Nanobody mutations against a possible adhesin/hemolysin

The target was a possible adhesin/hemolysin from Eubacteriales.

Target sequence, perhaps a single domain of the protein: MFESALGYNKSNADVLMKQIYDKLSKSGAIVGKLDQYGQRYTVDMLIEGVNGKVATVRTGWILKTGSNIPELTTIYVK

Starting nanobody, numbered sequentially along the chain: QVQLQESGGGLVQPGGSLRLSCAASGSISSINIMGWYRQTPGNQRELVATINSNGGTAYADSLKGRFTISRENAENTVYLQMNSLKPEDTAIYYCKYEQILNLLNIGTYWGQGTQVTVSS

Backbone model:
Amino acid sequence: MFESALGYNKSNADVLMKQIYDKLSKSGAIVGKLDQYGQRYTVDMLIEGVNGKVATVRTGWILKTGSNIPELTTIYVK
Amino acid sequence: QVQLQESGGGLVQPGGSLRLSCAASGSISSINIMGWYRQTPGNQRELVATINSNGGTAYADSLKGRFTISRENAENTVYLQMNSLKPEDTAIYYCKYEQILNLLNIGTYWGQGTQVTVSS
């Protein structure tokens, strides 16, 4: 749970999402499943909580067929 | 910058075969997706097949079994083997190259297209 691990909830989720997007440019993507719906990627990153704790967060993404904009599909603390 | 050169299109009789190729050159990334799309007048480009840099493949359901995508990574070249061709396969076939430097820096490049015509 993001709140217990890092202190993120609905009221400050924008801070978490900004950190994730800021770190995408610095994080390597691991190629996942490819099917007719698109190409999936996993990006692991260190996320700093508002509570001062740091955890590795696994983010899952899909680049849908016909799109050049990746969409976040999963997110969890490892 | 990436340039794409398609070849292999042409006129073929129903039931025949063609092999398309597309060579990518320029600033090639290690993580990329190559593929083939096709388009008929007045319609959107539709997926035919894609292949990622790890060899994973995907096909449009209606074309599975007749078309096979493959790639030669050392040459950055993708191939589409088209068998048992039907008149409805007539279209312009476009090569697509998608370069992934990171998920905020994705480049998309298209070839000029090659005409495939299936007619008696």

All structures and outcomes described here were predicted by a model, and none was measured experimentally.

Step 1. Mutating the binder with A58N in CDR2 and L103A in CDR3 left predicted binding about unchanged. N58 traded alanine's contact with target L34 for packing and a backbone hydrogen bond at target Q36. L103 had rested against target L24, Y41, V43 and W61. Alanine kept L24 and V43 and hydrogen-bonded to Y41 through its backbone, while binder L104 took up W61. These gains may have offset the smaller side chain. The starting design remained the running best.

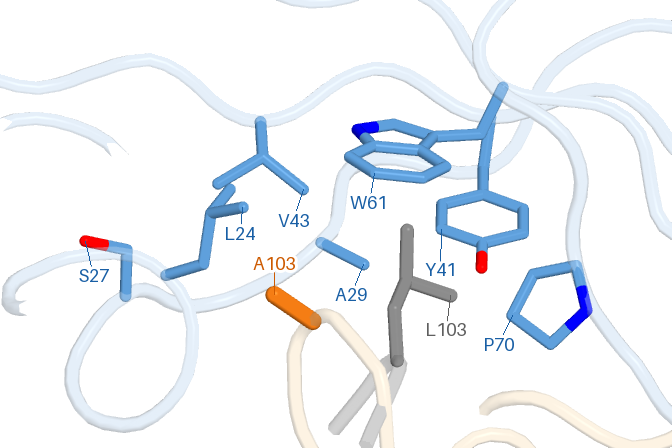
L103A is shown near target L24, Y41, V43 and W61, with the old side chain gray, the new one orange and target residues blue. The close-ups each come from a single predicted structure, whose polar contacts are dashed; only those that persist from model to model count as bonds in the text.

Step 2. The CDR3 mutations Q99R and I106F reduced predicted binding and were dropped. Binder Q99 had made no lasting contact, whereas I106 had lain against target L63. The model could not place the mutant reliably, so it was unclear whether the added charge or the bulkier ring was responsible.

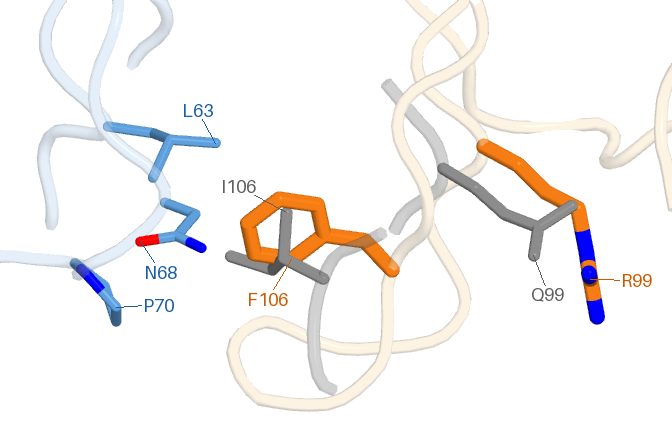
I106F and Q99R are shown with target L63, N68 and P70.

Step 3. The predicted effect of I31L in CDR1 with L103Y in CDR3 was strongly negative, and the pair was discarded. Binder I31 had contacted target V31, and L103 had occupied the hydrophobic patch around target V43 and W61. A larger, more polar tyrosine might fit that patch poorly, but no dependable complex emerged to confirm this.

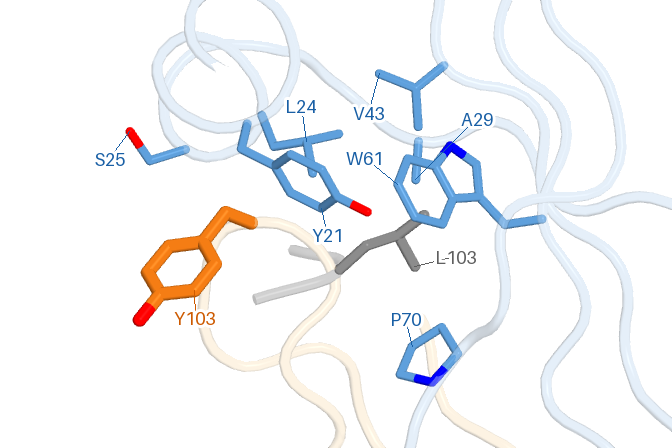
L103Y is shown with target residues including L24, V43 and W61.

Step 4. G56F in CDR2 and I100Q in CDR3 were expected to hurt greatly and were not kept. Binder G56 had only grazed target L34, and I100 had packed against target Y41. The mutant's placement was uncertain. Crowding at the former glycine and loss of a nonpolar partner for Y41 were both plausible causes.

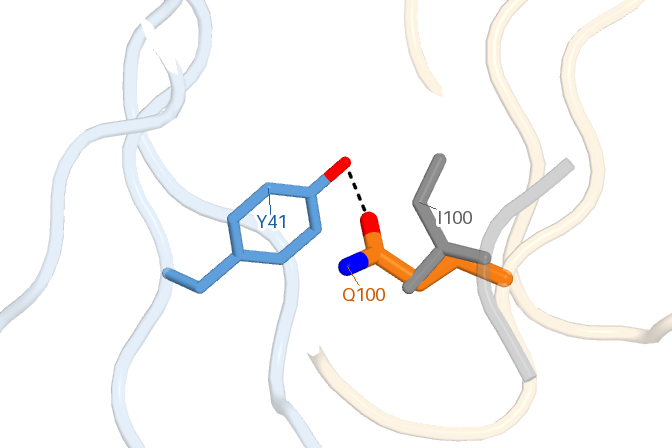
I100Q is shown beside target Y41.

Step 5. Combining I31L in CDR1 with G107T in CDR3 improved predicted binding, and this design became the running best. Where binder I31 had packed against target V31, leucine only brushed A29, V31 and Y41. Position 107 made no consistent contact before or after. Binder I106 gained target N68, while I100 lost target Y41. These contacts did not readily explain the gain, but the tolerance of I31L here pointed to L103Y as the likelier problem in step 3.

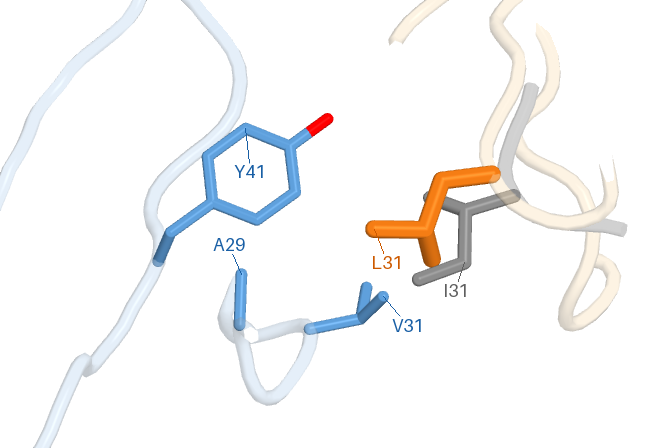
I31L is shown with target A29, V31 and Y41.

Step 6. With T50M in CDR2 and L103R in CDR3, the binder was much less likely to bind, by the model, and the running best stood. M50 contacted target L34 more fully than threonine had. R103, however, left target Y41, V43 and W61 and lay against L24 and S25, while binder L104 lost target Y21 and gained W61 and P70. The shift suggested that the hydrophobic patch accommodated a charged side chain poorly.

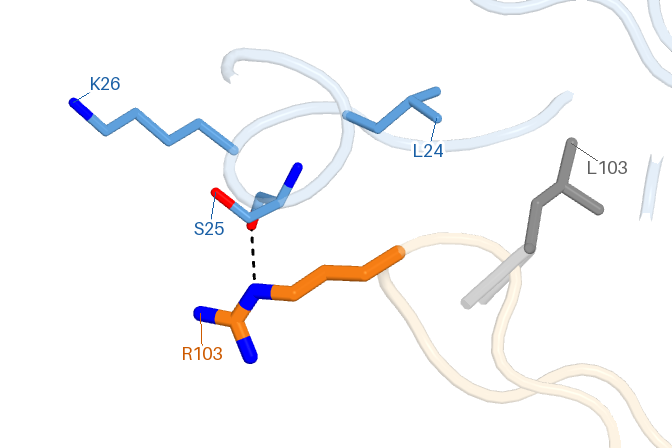
L103R is shown near target L24, S25 and K26, with the old binder superimposed on the new pose.

Step 7. Predicted binding was essentially unchanged by E98W and L104D in CDR3, and neither was carried forward. Like the glutamate before it, W98 only skimmed target L63 and S67. D104 kept target L24 and exchanged Y21 for S25, while binder L103 added target A29. Position 104 therefore appeared able to accept a charge, at least in this pairing.

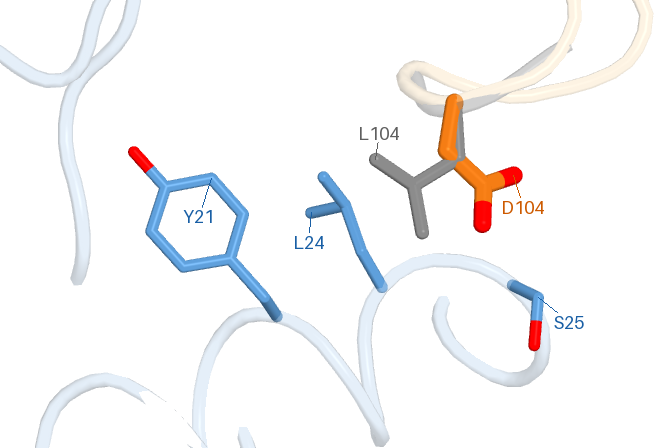
L104D is shown with target Y21, L24 and S25.

Step 8. A58I in CDR2 and E98Q in CDR3 had a positive predicted effect, and both entered the running best. The larger I58 retained target L34 and D35 and also reached Q36. Binder E98 had been only marginally in contact with target L63 and S67, but Q98 hydrogen-bonded to N68 and the backbone of S67, perhaps because its amide can donate hydrogen bonds as a carboxylate cannot. Binder T108 also gained a hydrogen bond to target N68. Either mutation, or both, could have produced the improvement.

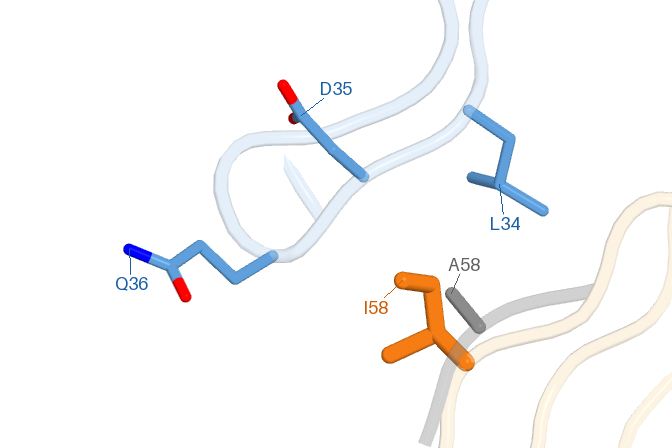
A58I is shown with target L34, D35 and Q36.

Step 9. I33N in CDR1 and N102T in CDR3 were expected neither to help nor to hurt appreciably, so the running best was retained. Binder position 33 exchanged packing against target Q39 for a hydrogen bond to Y41. T102 still touched target S25 but lacked asparagine's hydrogen bond to its backbone. New packing, including binder L31 and I100 against target Y41, may have balanced the losses.

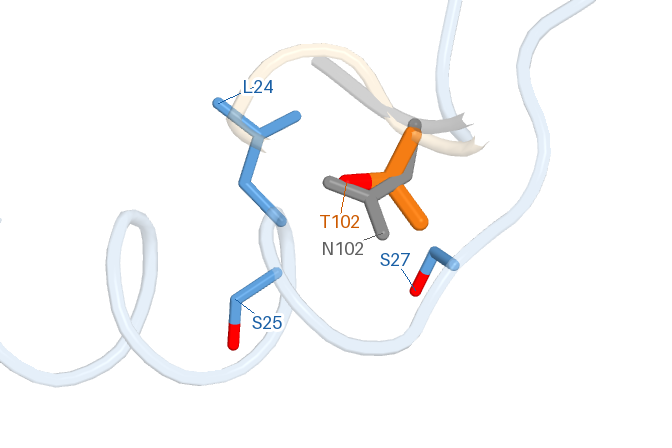
N102T is shown with target L24, S25 and S27.

Step 10. Predicted binding was sharply reduced by I33T in CDR1 with I106T in CDR3, and both were dropped. T33 preserved the contact with target Q39. Binder I106 had spanned target L63, N68 and P70, whereas the smaller, more polar threonine reached only N68. Lost nonpolar packing at 106 seemed the likelier cause, although the mutations were not tested separately.

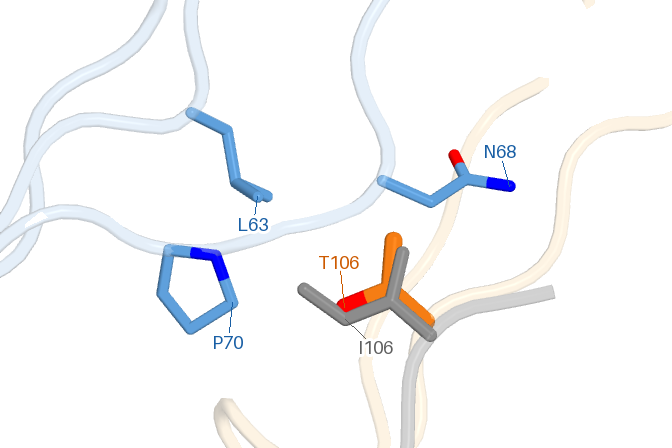
I106T is shown with target L63, N68 and P70.

Step 11. The CDR3 pair Q98T and I106F had a strongly negative predicted effect and was discarded. The model found no reliable arrangement for the complex. Threonine may have been too short to reproduce the hydrogen bonds from binder Q98 to target S67 and N68. I106F had also featured in step 2, suggesting that a rigid ring suited the surface near target L63 poorly.

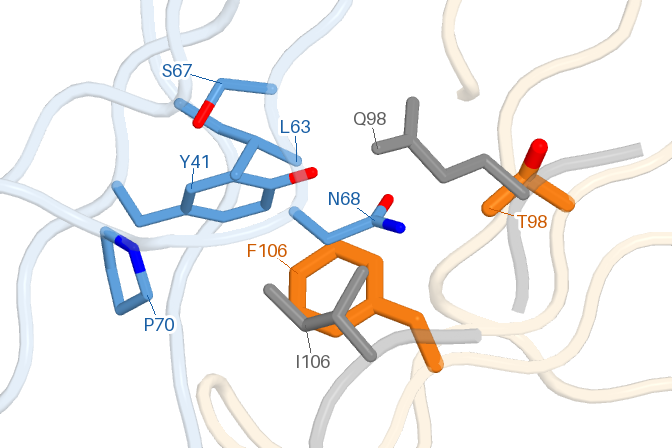
I106F and Q98T are shown with target Y41, L63, S67, N68 and P70.

Step 12. By the model, I58L in CDR2 and I106P in CDR3 made binding far less likely, and neither was kept. L58 met target L34, D35 and Q36 as isoleucine had. P106 held target L63 and N68 but lost P70, and binder I100 gained L63. These modest changes did not account for so large a drop, though proline may have constrained the loop unfavorably.

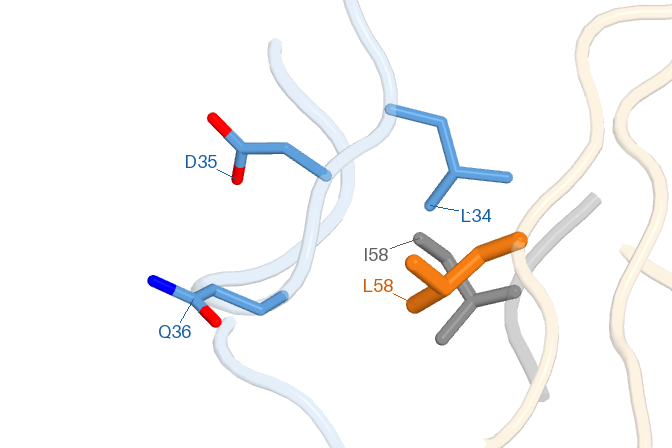
I58L is shown with target L34, D35 and Q36.

Step 13. N102Q and T108I, both in CDR3, greatly reduced predicted binding and were set aside. Q102 stayed against target S25 without the hydrogen bond to its backbone. I108, lacking threonine's hydroxyl, only grazed target N68, and binder Q98 lost its bond to N68 as well. Because loss of the S25 bond had been tolerated in step 9, disruption around N68 was the more plausible explanation.

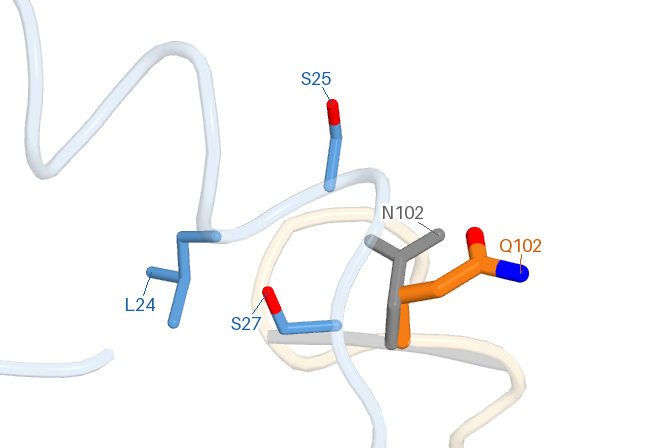
N102Q is shown with target L24, S25 and S27.

Step 14. Introducing N102D and L104F into CDR3 was expected to hurt, and the running best stayed in place. D102 touched target S25 but no longer hydrogen-bonded to its backbone, consistent with removal of the amide donor. Binder L104 had packed against target Y21 and L24, whereas phenylalanine made only glancing contact with L24. Either loss could have contributed.

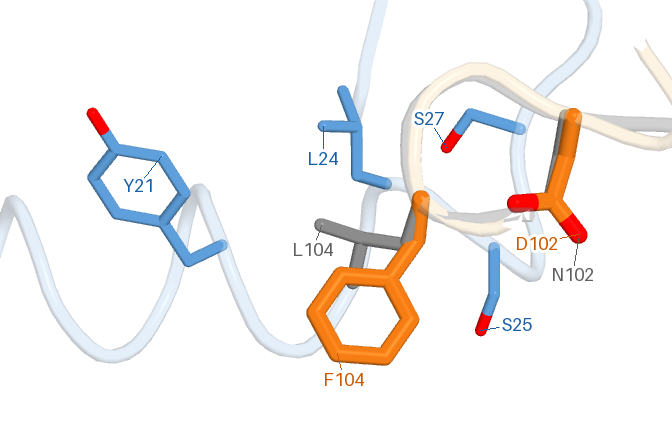
L104F and N102D are shown with target Y21, L24, S25 and S27.

Step 15. For N52F in CDR2 with L103V in CDR3, the predicted effect was strongly negative, and the pair was dropped. No trustworthy pose was obtained. Binder N52 had packed against target L34 and formed a hydrogen bond to Q39, which a phenylalanine side chain cannot make. Valine may have fitted poorly among target L24, Y41, V43 and W61, but shorter reach alone was an unconvincing reason, since alanine had been tolerated in step 1.

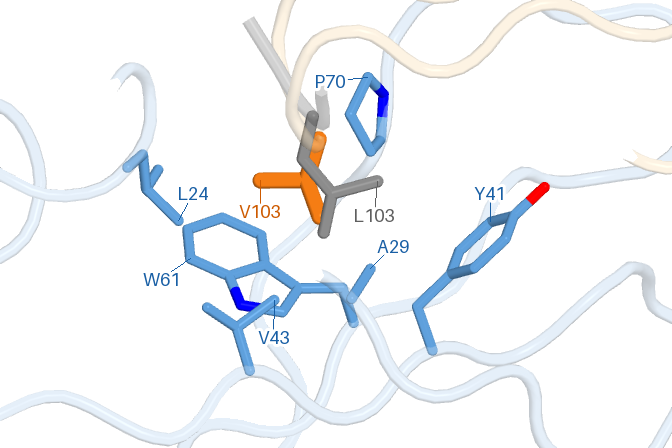
L103V is shown with target residues including L24, Y41, V43 and W61.

Step 16. Predicted binding was reduced by L103M and I106H in CDR3, and neither was adopted. M103 kept target Y41 and W61 and reached P70, but gave up L24 and V43. H106 left target L63, lay against I69 and P70, and hydrogen-bonded to the backbone of N68. Binder Q98 lost its bond to N68, and binder N54 lost target V31. The new contacts apparently did not make up for the old ones.

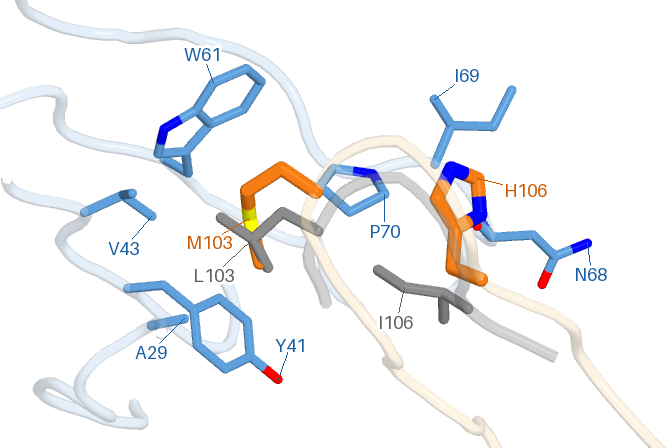
L103M and I106H are shown with target residues including Y41, W61, N68, I69 and P70.

The best design overall came from step 8 and carried I31L, A58I, E98Q and G107T. Its predicted binding was greatly improved over the start, and the model was moderately confident of its interface.

Final sequence: QVQLQESGGGLVQPGGSLRLSCAASGSISSLNIMGWYRQTPGNQRELVATINSNGGTIYADSLKGRFTISRENAENTVYLQMNSLKPEDTAIYYCKYQQILNLLNITTYWGQGTQVTVSS

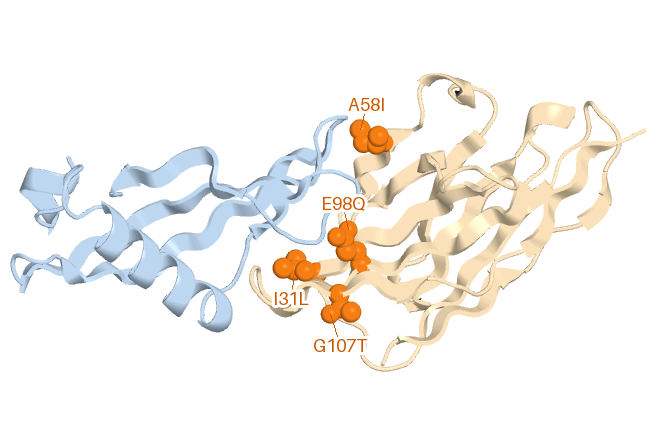
The whole final complex is shown with the target pale blue, the binder pale orange and side chains that differ from the start as orange spheres.

The predictions favored a binder with medium-sized aliphatic side chains in CDR3: L103 against target L24, Y41, V43 and W61, and I106 across target L63, N68 and P70. Binder L104 covered target Y21 and L24, although aspartate was tolerated there. Around these, the favored design used neutral hydrogen-bonding groups, with Q98 at target S67 and N68, T108 at N68, and N102 at S25. Outside CDR3, it placed a branched hydrophobic I58 along target L34 to Q36, the N52 amide at target L34 and Q39, N54 at target V31, and I33 at target Q39.

The predictions argued against replacing binder I106, since every design with an aromatic, polar or proline residue there fared worse. They also disfavored designs with tyrosine, arginine, valine or methionine at binder position 103, and those that lost hydrogen bonds to target N68. Because mutations always came in pairs, these preferences for individual positions remained inferences.